Researcher: The binder covers a largely helical face of hemerythrin from Desulfovibrio, where tyrosines and methionines lie among charged side chains.

The target sequence is MPLLDWNEQLTLGHDEIDSQHQMLVDMINDLHEQLQGGHERQGLTDAIQGLKAYADYHFAEEERLMLRHGFPELETHRLAHLEFQEQVEAFTAAILREQYQETSLKVLAFLTGWLNRHIQRDDRIFVEFAIRH

The starting minibinder is DEEDEEDEVEIEDEEMEKKIKPLAKAMIRDIIASIKDMGGGDEEDEEILELIDKGMLDLKELPKVLMRLWRRFRRIRRRRQ

Here is the predicted structure of the unmutated complex.
């Protein structure tokens, strides 16, 4: 059973951004599945490695699209993206200390909370701006 | 003035595109390498890598390619667990 189902509240109506968010959701659900299966070490290692790389790619694409549309809150978005990246680096350090089960639960809680707020609030503001401009 | 402003955005857009492609390229290579380590590589993987090396993979197609590779990685890993 997936932790997050892709739904209309997560759908912004922008094909590229929605596709990228679907992959983030897929990565969160993979970590959850791995934890339920007793594969904490592999699940967390795969999740952090994949999320670190994918988030860098995804944020760069979002910021590029915001630039193309002249989105006035681009710099505020960049700060939010940096805060996410800093948190992922902190989880990477926890993995080096081999705290897999505890860190996995913290990662899931952080990712689900951050994803919901970022998509439903911050990215929705951009997509609505892009439609009108 | 409006043409100058559009030129500046286009130049920065191209600079960001140049930064984005290496990120996606590295991620695709990492996923393909992981799939091969588990014995699951295929011919399409080498074609994808060649397109990336030649700069011929469209930015709009990257999410689809990444999603397909990621899901294949998950499937193969699951079978080995």
């Amino acid at each position: 059973m997936p932790l997050l189902d892709w739904n209309e509240q997560l759908t912004l109506g922008h094909d590229e951004i929605d596709s990228q968010h679907q992959m983030l959701v897929d990565m969160i659900n993979d970590l959850h599945e791995q934890l339920q299966g007793g594969h904490e070490r592999q699940g967390l290692t795969d999740a952090i490695q994949g999320l670190k790389a994918y988030a860098d790619y995804h944020f760069a694409e979002e910021e590029r699209l915001m630039l193309r549309h002249g989105f006035p809150e681009l710099e505020t978005h960049r700060l939010a993206h940096l805060e996410f990246q800093e948190q992922v680096e902190a989880f990477t350090a926890a993995i080096l200390r081999e705290q897999y089960q505890e860190t996995s639960l913290k990662v899931l809680a952080f990712l689900t909370g951050w994803l919901n707020r970022h998509i439903q609030r911050d990215d929705r503001i951009f997509v609505e701006f892009a439609i009108r401009h | 003035d409006e043409e100058d402003e559009e030129d500046e955005v286009e130049i920065e857009d191209e600079e960001m595109e140049k930064k984005i492609k290496p990120l996606a390229k590295a991620m695709i290579r990492d996923i393909i390498a992981s799939i091969k380590d588990m014995g699951g590589g295929d011919e399409e993987d080498e074609e994808i890598l060649e397109l990336i090396d030649k700069g011929m993979l469209d930015l709009k197609e990257l999410p689809k390619v990444l999603m397909r590779l990621w899901r294949r990685f998950r499937r193969i890993r699951r079978r080995r667990q």

How do they meet?

Modeller: The binder's first helix lies along target Tyr57, Arg64 and Leu67. Its third helix crosses target Met23 and reaches an acidic patch around Asp26, Asp30 and Glu33. Every structure and every shift in binding here comes from computation, not measurement.

Researcher: Take each mutant against the running best, with substitutions always in the binder. What does E12S/R74H do?

Modeller: It is a far poorer predicted binder. Glu12, in the first helix, originally touches target Leu67, while Arg74, in the third, forms salt bridges with target Asp26, Asp30 and Glu33. The mutant cannot be placed reliably. A shorter, mostly neutral histidine would suit that patch less well, but the substitutions are not separated here.

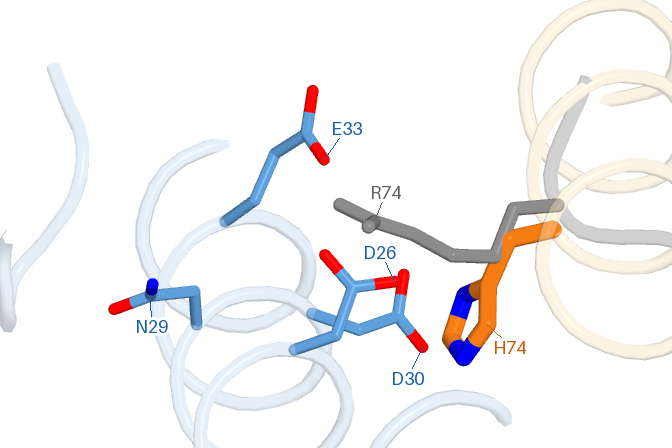
R74H, with the mutant overlaid on the earlier pose, shows the old side chain in gray, the new one in orange and target Asp26, Asn29, Asp30 and Glu33 in blue. Here and below, any dashes link polar atoms that lie close in one sampled model; the text goes by what most predictions agree on, which may be fewer bonds.

Researcher: What about W70K, in the third helix?

Modeller: That is predicted to diminish binding sharply. Binder Trp70 rests against target Met23, Met27 and Asp30 and hydrogen-bonds to Asp26. Lysine makes a salt bridge with Asp26 but leaves the methionines, and the binder adopts a different pose. A charge pair apparently cannot replace the broad ring.

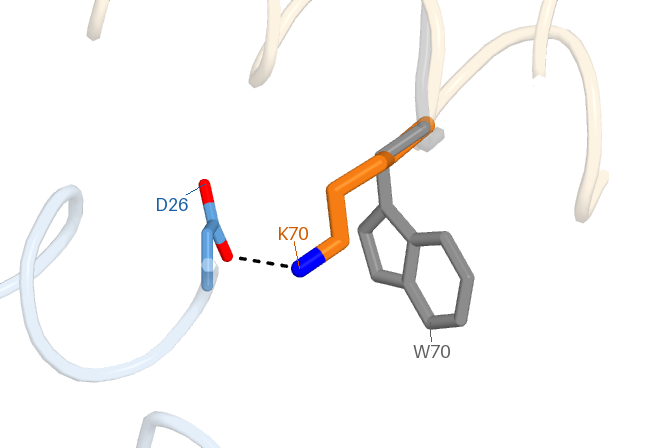
W70K appears beside target Asp26, with the old binder overlaid on the new pose.

Researcher: And L23I, in the first helix?

Modeller: It comes out behind in the prediction. Binder Leu23 touches target Asp56 and Tyr57, whereas isoleucine keeps only Tyr57, although binder Glu17 gains a salt bridge with target Arg64. Branching close to the backbone may fit this spot less well.

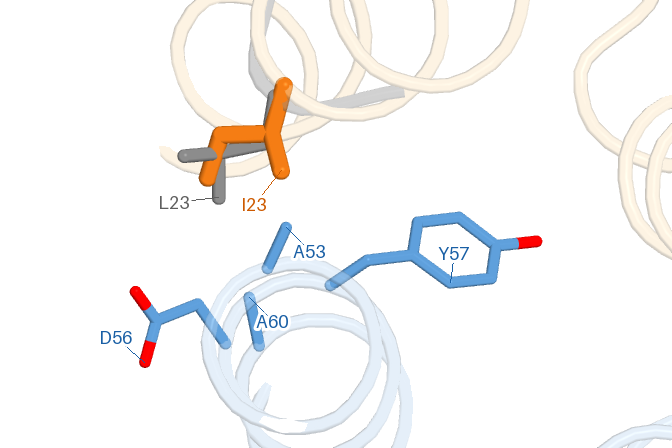
L23I is shown with target Ala53, Asp56, Tyr57 and Ala60.

Researcher: How does W70F/R78L fare?

Modeller: It falls far behind in the prediction. With no dependable pose, I can only infer the losses. Phenylalanine is smaller than binder Trp70 and cannot donate its hydrogen bond to target Asp26. Leucine cannot reproduce the salt bridge from binder Arg78 to target Glu33. Either or both could matter.

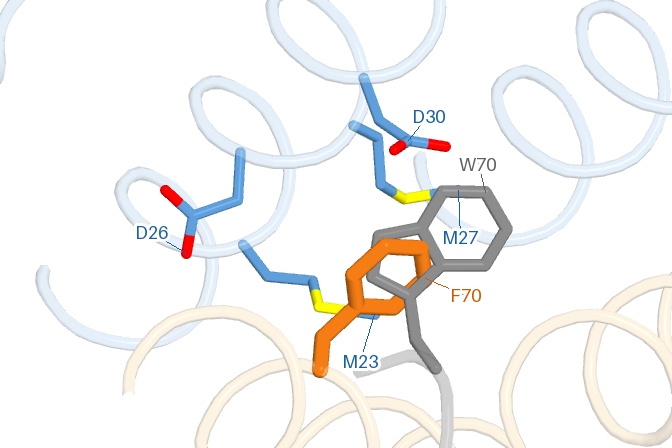
W70F is shown with target Met23, Asp26, Met27 and Asp30.

Researcher: What happens with Q81T, at the binder's tail?

Modeller: The result is a much poorer predicted binder. Gln81 hydrogen-bonds to target Gln34 and touches His39 in a target loop, while threonine holds no lasting contact, perhaps because it is too short. Binder Leu62 and Phe73 also lose contact with target Tyr57 and Asp46, respectively. New salt bridges from the first helix to target Arg64 and Arg68 do not appear to compensate.

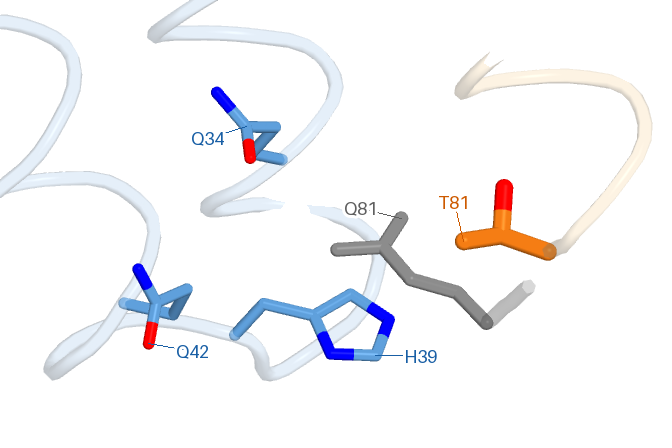
Q81T is shown with target Gln34, His39 and Gln42.

Researcher: And E17I/M67R, one in each contacting helix?

Modeller: This pair is predicted to boost binding. Binder Glu17 only grazes target Arg64, but isoleucine settles against it, plausibly using the arginine's hydrocarbon stem. Binder Arg67 keeps the methionine's contacts with target Gln22 and Met23, adding a hydrogen bond to Gln22 and a salt bridge with Asp26. Its long stem and charged tip seem suited to this border between nonpolar and acidic surface.

Elsewhere, binder Asp13 gains a salt bridge with target Arg68, while binder Arg74 loses its bridge to target Glu33. Neither substitution can take sole credit, and both carry forward in the new running best.

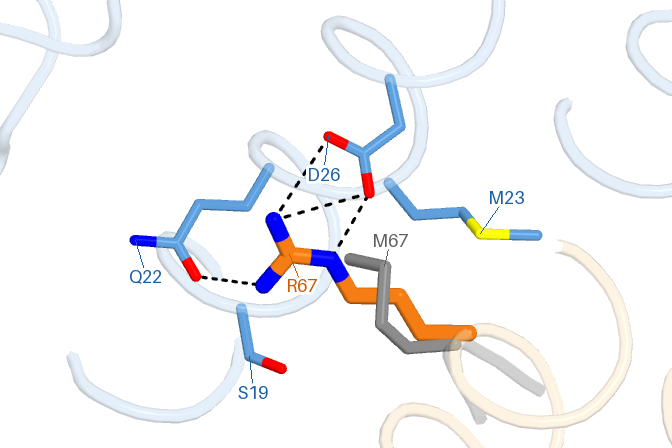
M67R is shown with target Ser19, Gln22, Met23 and Asp26.

Researcher: What does R74N/R77E do in the third helix?

Modeller: Predicted binding is greatly diminished, and no trustworthy pose emerges. In the running best, both binder arginines form salt bridges with target Asp46, with Arg74 also touching target Asp30 and Gln34, and Arg77 touching Gln42. The mutant removes their positive charges and adds a negative one, which the acidic surface would probably repel.

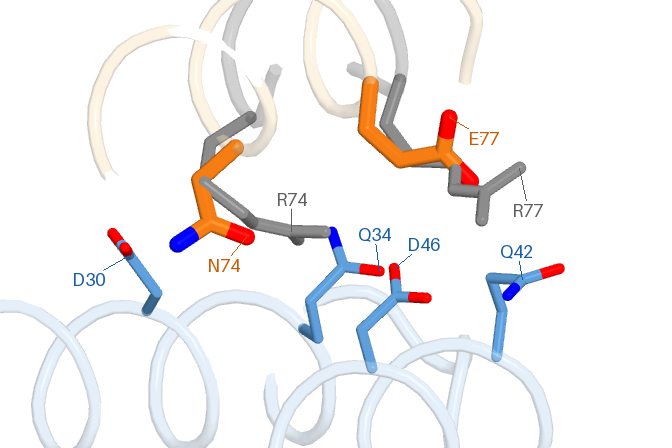
R74N/R77E, overlaid on the earlier pose, is shown with target Asp30, Gln34, Gln42 and Asp46.

Researcher: How about M16D/R78H?

Modeller: It comes out well behind in the prediction. Binder Met16, in the first helix, lies against target Glu63 and Arg64, whereas aspartate keeps only Arg64. Histidine at binder position 78 gives up the salt bridge to target Glu33 and finds no stable partner. Binder Glu12 and Asp13 lose packing too. Both ends of the interface seem to loosen, so the blame cannot be divided.

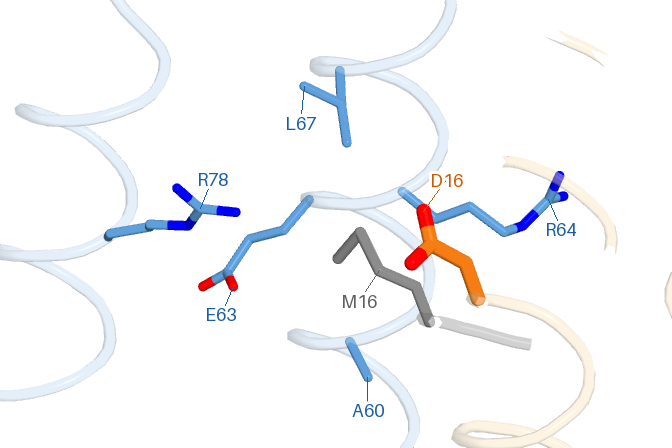
M16D is shown with target Ala60, Glu63, Arg64, Leu67 and Arg78.

Researcher: And V9L/L59A?

Modeller: The prediction is essentially level. Binder Val9, in the first helix, brushes target Leu67 and Arg68, and leucine merely brushes Leu67. Binder Leu59, in the third, skims target Tyr57 and Arg64, and alanine still skims Tyr57. Such marginal positions probably contribute little. The running best stays.

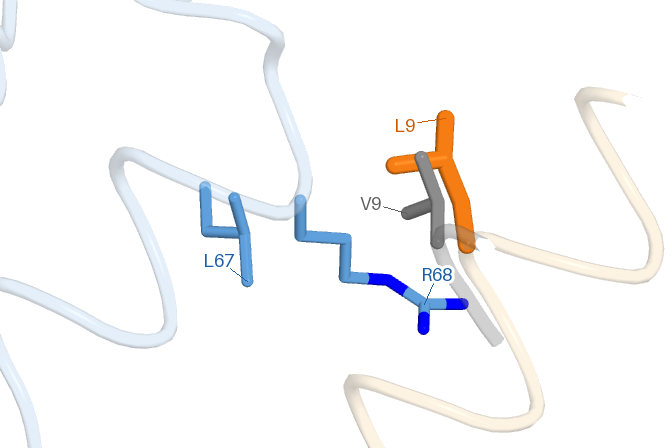
V9L is shown with target Leu67 and Arg68.

Researcher: What about K60A/R77A, both in the third helix?

Modeller: It is neither a better nor a poorer predicted binder, so it is not kept. Binder Lys60 rests on target Glu16, which alanine hardly reaches. Alanine at binder position 77 loses the arginine's contacts with target Gln42 and Asp46. A new salt bridge from binder Glu12 to target Arg78 may offset this, or those long side chains may simply be dispensable.

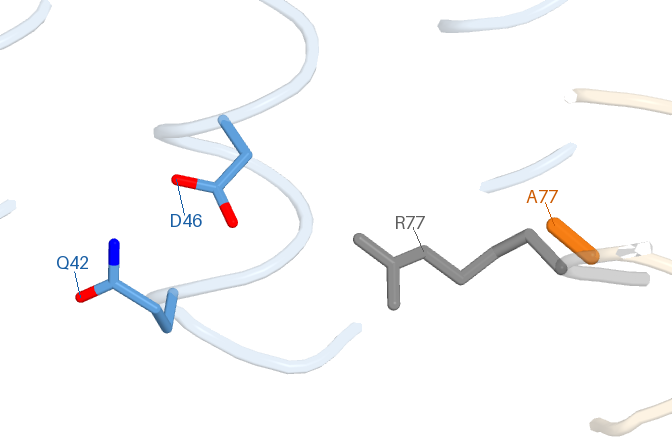
R77A is shown with target Gln42 and Asp46.

Researcher: How does M27Y/R77E compare?

Modeller: It is a far poorer predicted binder, with no reliable placement. Binder Met27, in the first helix, fits against target Gly50, Ala53 and Tyr54, where a rigid tyrosine may be too bulky. Glutamate at binder position 77 would put an acid where arginine pairs with target Asp46. Since the mutant with alanine there holds level, repulsion is more plausible than the lost bridge alone, though the tyrosine could also be responsible.

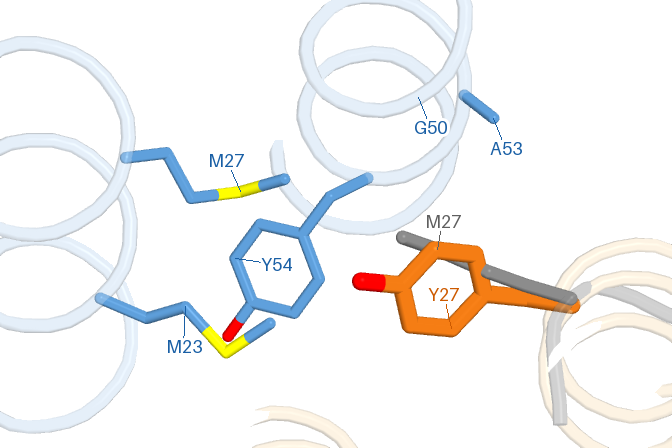
M27Y is shown with target Met23, Met27, Gly50, Ala53 and Tyr54.

Researcher: And E12S/L23M, both in the first helix?

Modeller: Predicted binding is about unchanged, and the running best stands. Serine at binder position 12 retains only a faint touch on target Leu67. Methionine at binder position 23 preserves leucine's contacts with target Asp56 and Tyr57, perhaps because it is flexible and unbranched. The tolerance of E12S here points toward R74H as the trouble in the earlier pair, although the backgrounds differ.

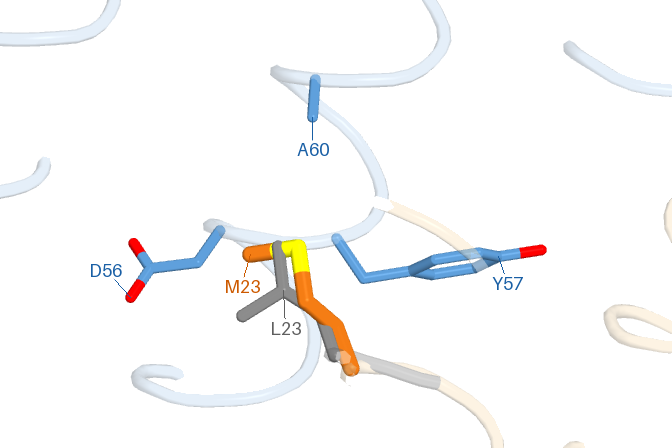
L23M is shown with target Asp56, Tyr57 and Ala60.

Researcher: What does D13N do in that helix?

Modeller: It draws even in the prediction and is not carried forward. Binder Asp13 forms salt bridges with target Arg64 and Arg68. Asparagine stays against both and hydrogen-bonds to Arg64, suggesting that a neutral polar group of the same size is enough.

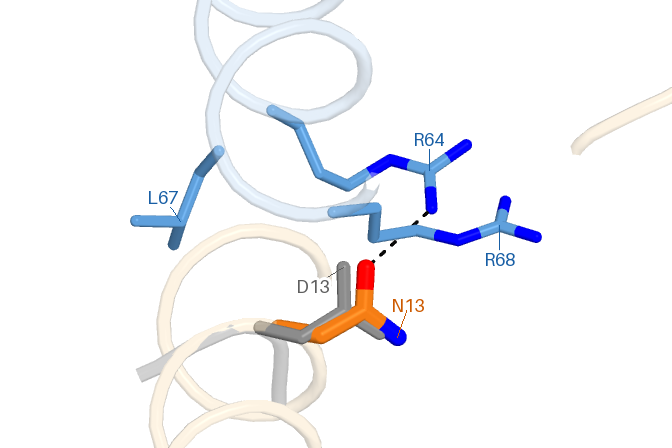
D13N is shown with target Arg64, Leu67 and Arg68.

Researcher: What about L23R/W70F?

Modeller: That is predicted to diminish binding severely, leaving the pose uncertain. Arginine puts a charge where binder Leu23 meets target Asp56 and Tyr57. Phenylalanine shrinks the ring of binder Trp70, which now covers target Met23, Met27 and Gly50, and cannot keep its hydrogen bond to Asp30. Both mutants containing W70F fare badly, but each includes another substitution.

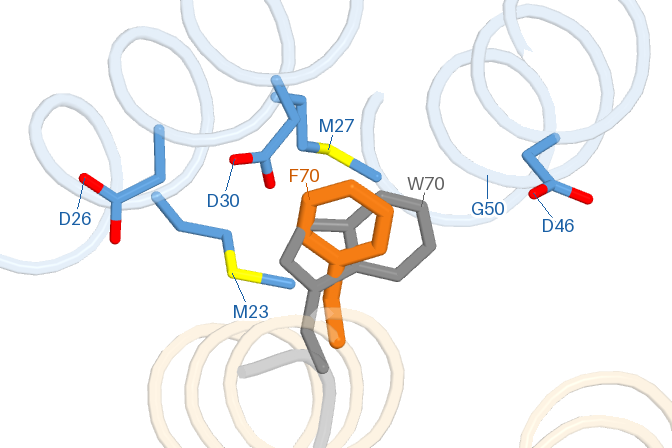
W70F, overlaid on the earlier pose, is shown with target Met23, Asp26, Met27, Asp30, Asp46 and Gly50.

Researcher: And L66N, in the third helix?

Modeller: It lands far behind in the prediction, and no convincing pose results. Binder Leu66 nestles against target Tyr54 and Tyr57. Asparagine is similar in size but polar, so the likely cost is lost hydrophobic contact with those rings.

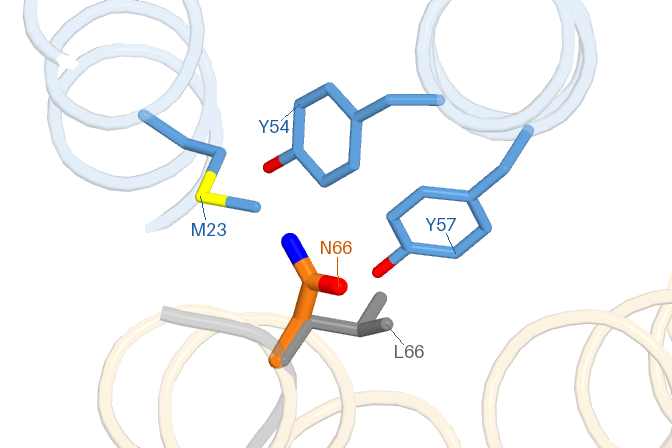
L66N, overlaid on the earlier pose, is shown with target Met23, Tyr54 and Tyr57.

Researcher: How does P63N fare, a turn earlier in that helix?

Modeller: It is a better predicted binder and becomes the running best. Binder Pro63 touches target Gln20, whereas asparagine hydrogen-bonds to target Ser19 and Tyr54 and lies against Tyr57. Its amide can engage hydroxyl groups as proline's ring cannot, which probably explains the gain. Binder Arg67 adds a hydrogen bond to target Ser19 and binder Arg74 regains Glu33, though binder Leu62 and Leu66 leave target Tyr57.

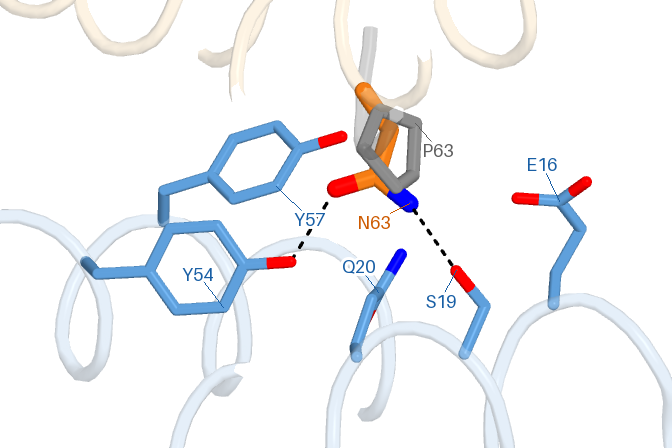
P63N is shown with target Glu16, Ser19, Gln20, Tyr54 and Tyr57.

Researcher: Which design is best overall?

Modeller: The one carrying E17I/P63N/M67R, a far better predicted binder than the start, with a confidently modelled interface.

Its sequence is DEEDEEDEVEIEDEEMIKKIKPLAKAMIRDIIASIKDMGGGDEEDEEILELIDKGMLDLKELNKVLRRLWRRFRRIRRRRQ

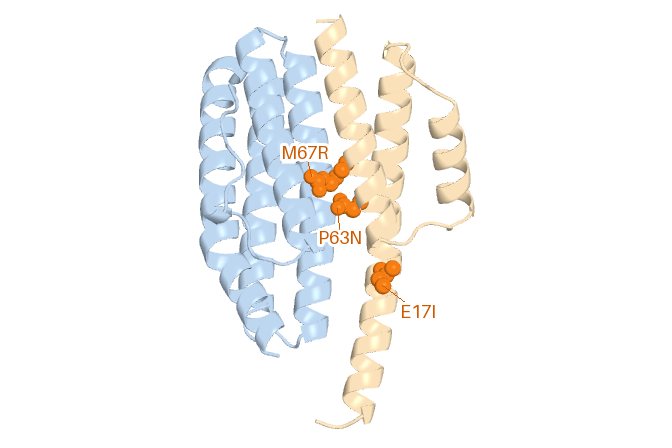
The final complex shows the target in pale blue, the binder in pale orange and the side chains that differ from the start as orange spheres.

Researcher: So what does this target want from a binder?

Modeller: The predictions favor a nonpolar core with well-placed polar partners around it. On the binder, that means tryptophan at 70 over the target's methionines, leucine at 66 against target Tyr54, and leucine or methionine at 23 beside target Tyr57. Binder Met16, Ile20 and Met27 extend that surface. Asparagine at 63 is favored for reaching target Ser19 and Tyr54, as is the combination of binder Ile17 and Arg67. The best design also keeps binder Arg74 and Arg78 facing the acidic patch, and Gln81 reaching the target's loop.

Binder positions 9, 12, 13, 59 and 60 look more forgiving, as does alanine at 77. The predictions argue against lysine at 70, asparagine at 66, isoleucine at 23 and threonine at 81. Less directly, from paired substitutions, they discourage phenylalanine at 70, removing the positive charge at 74 or 78, and placing an acid at 77.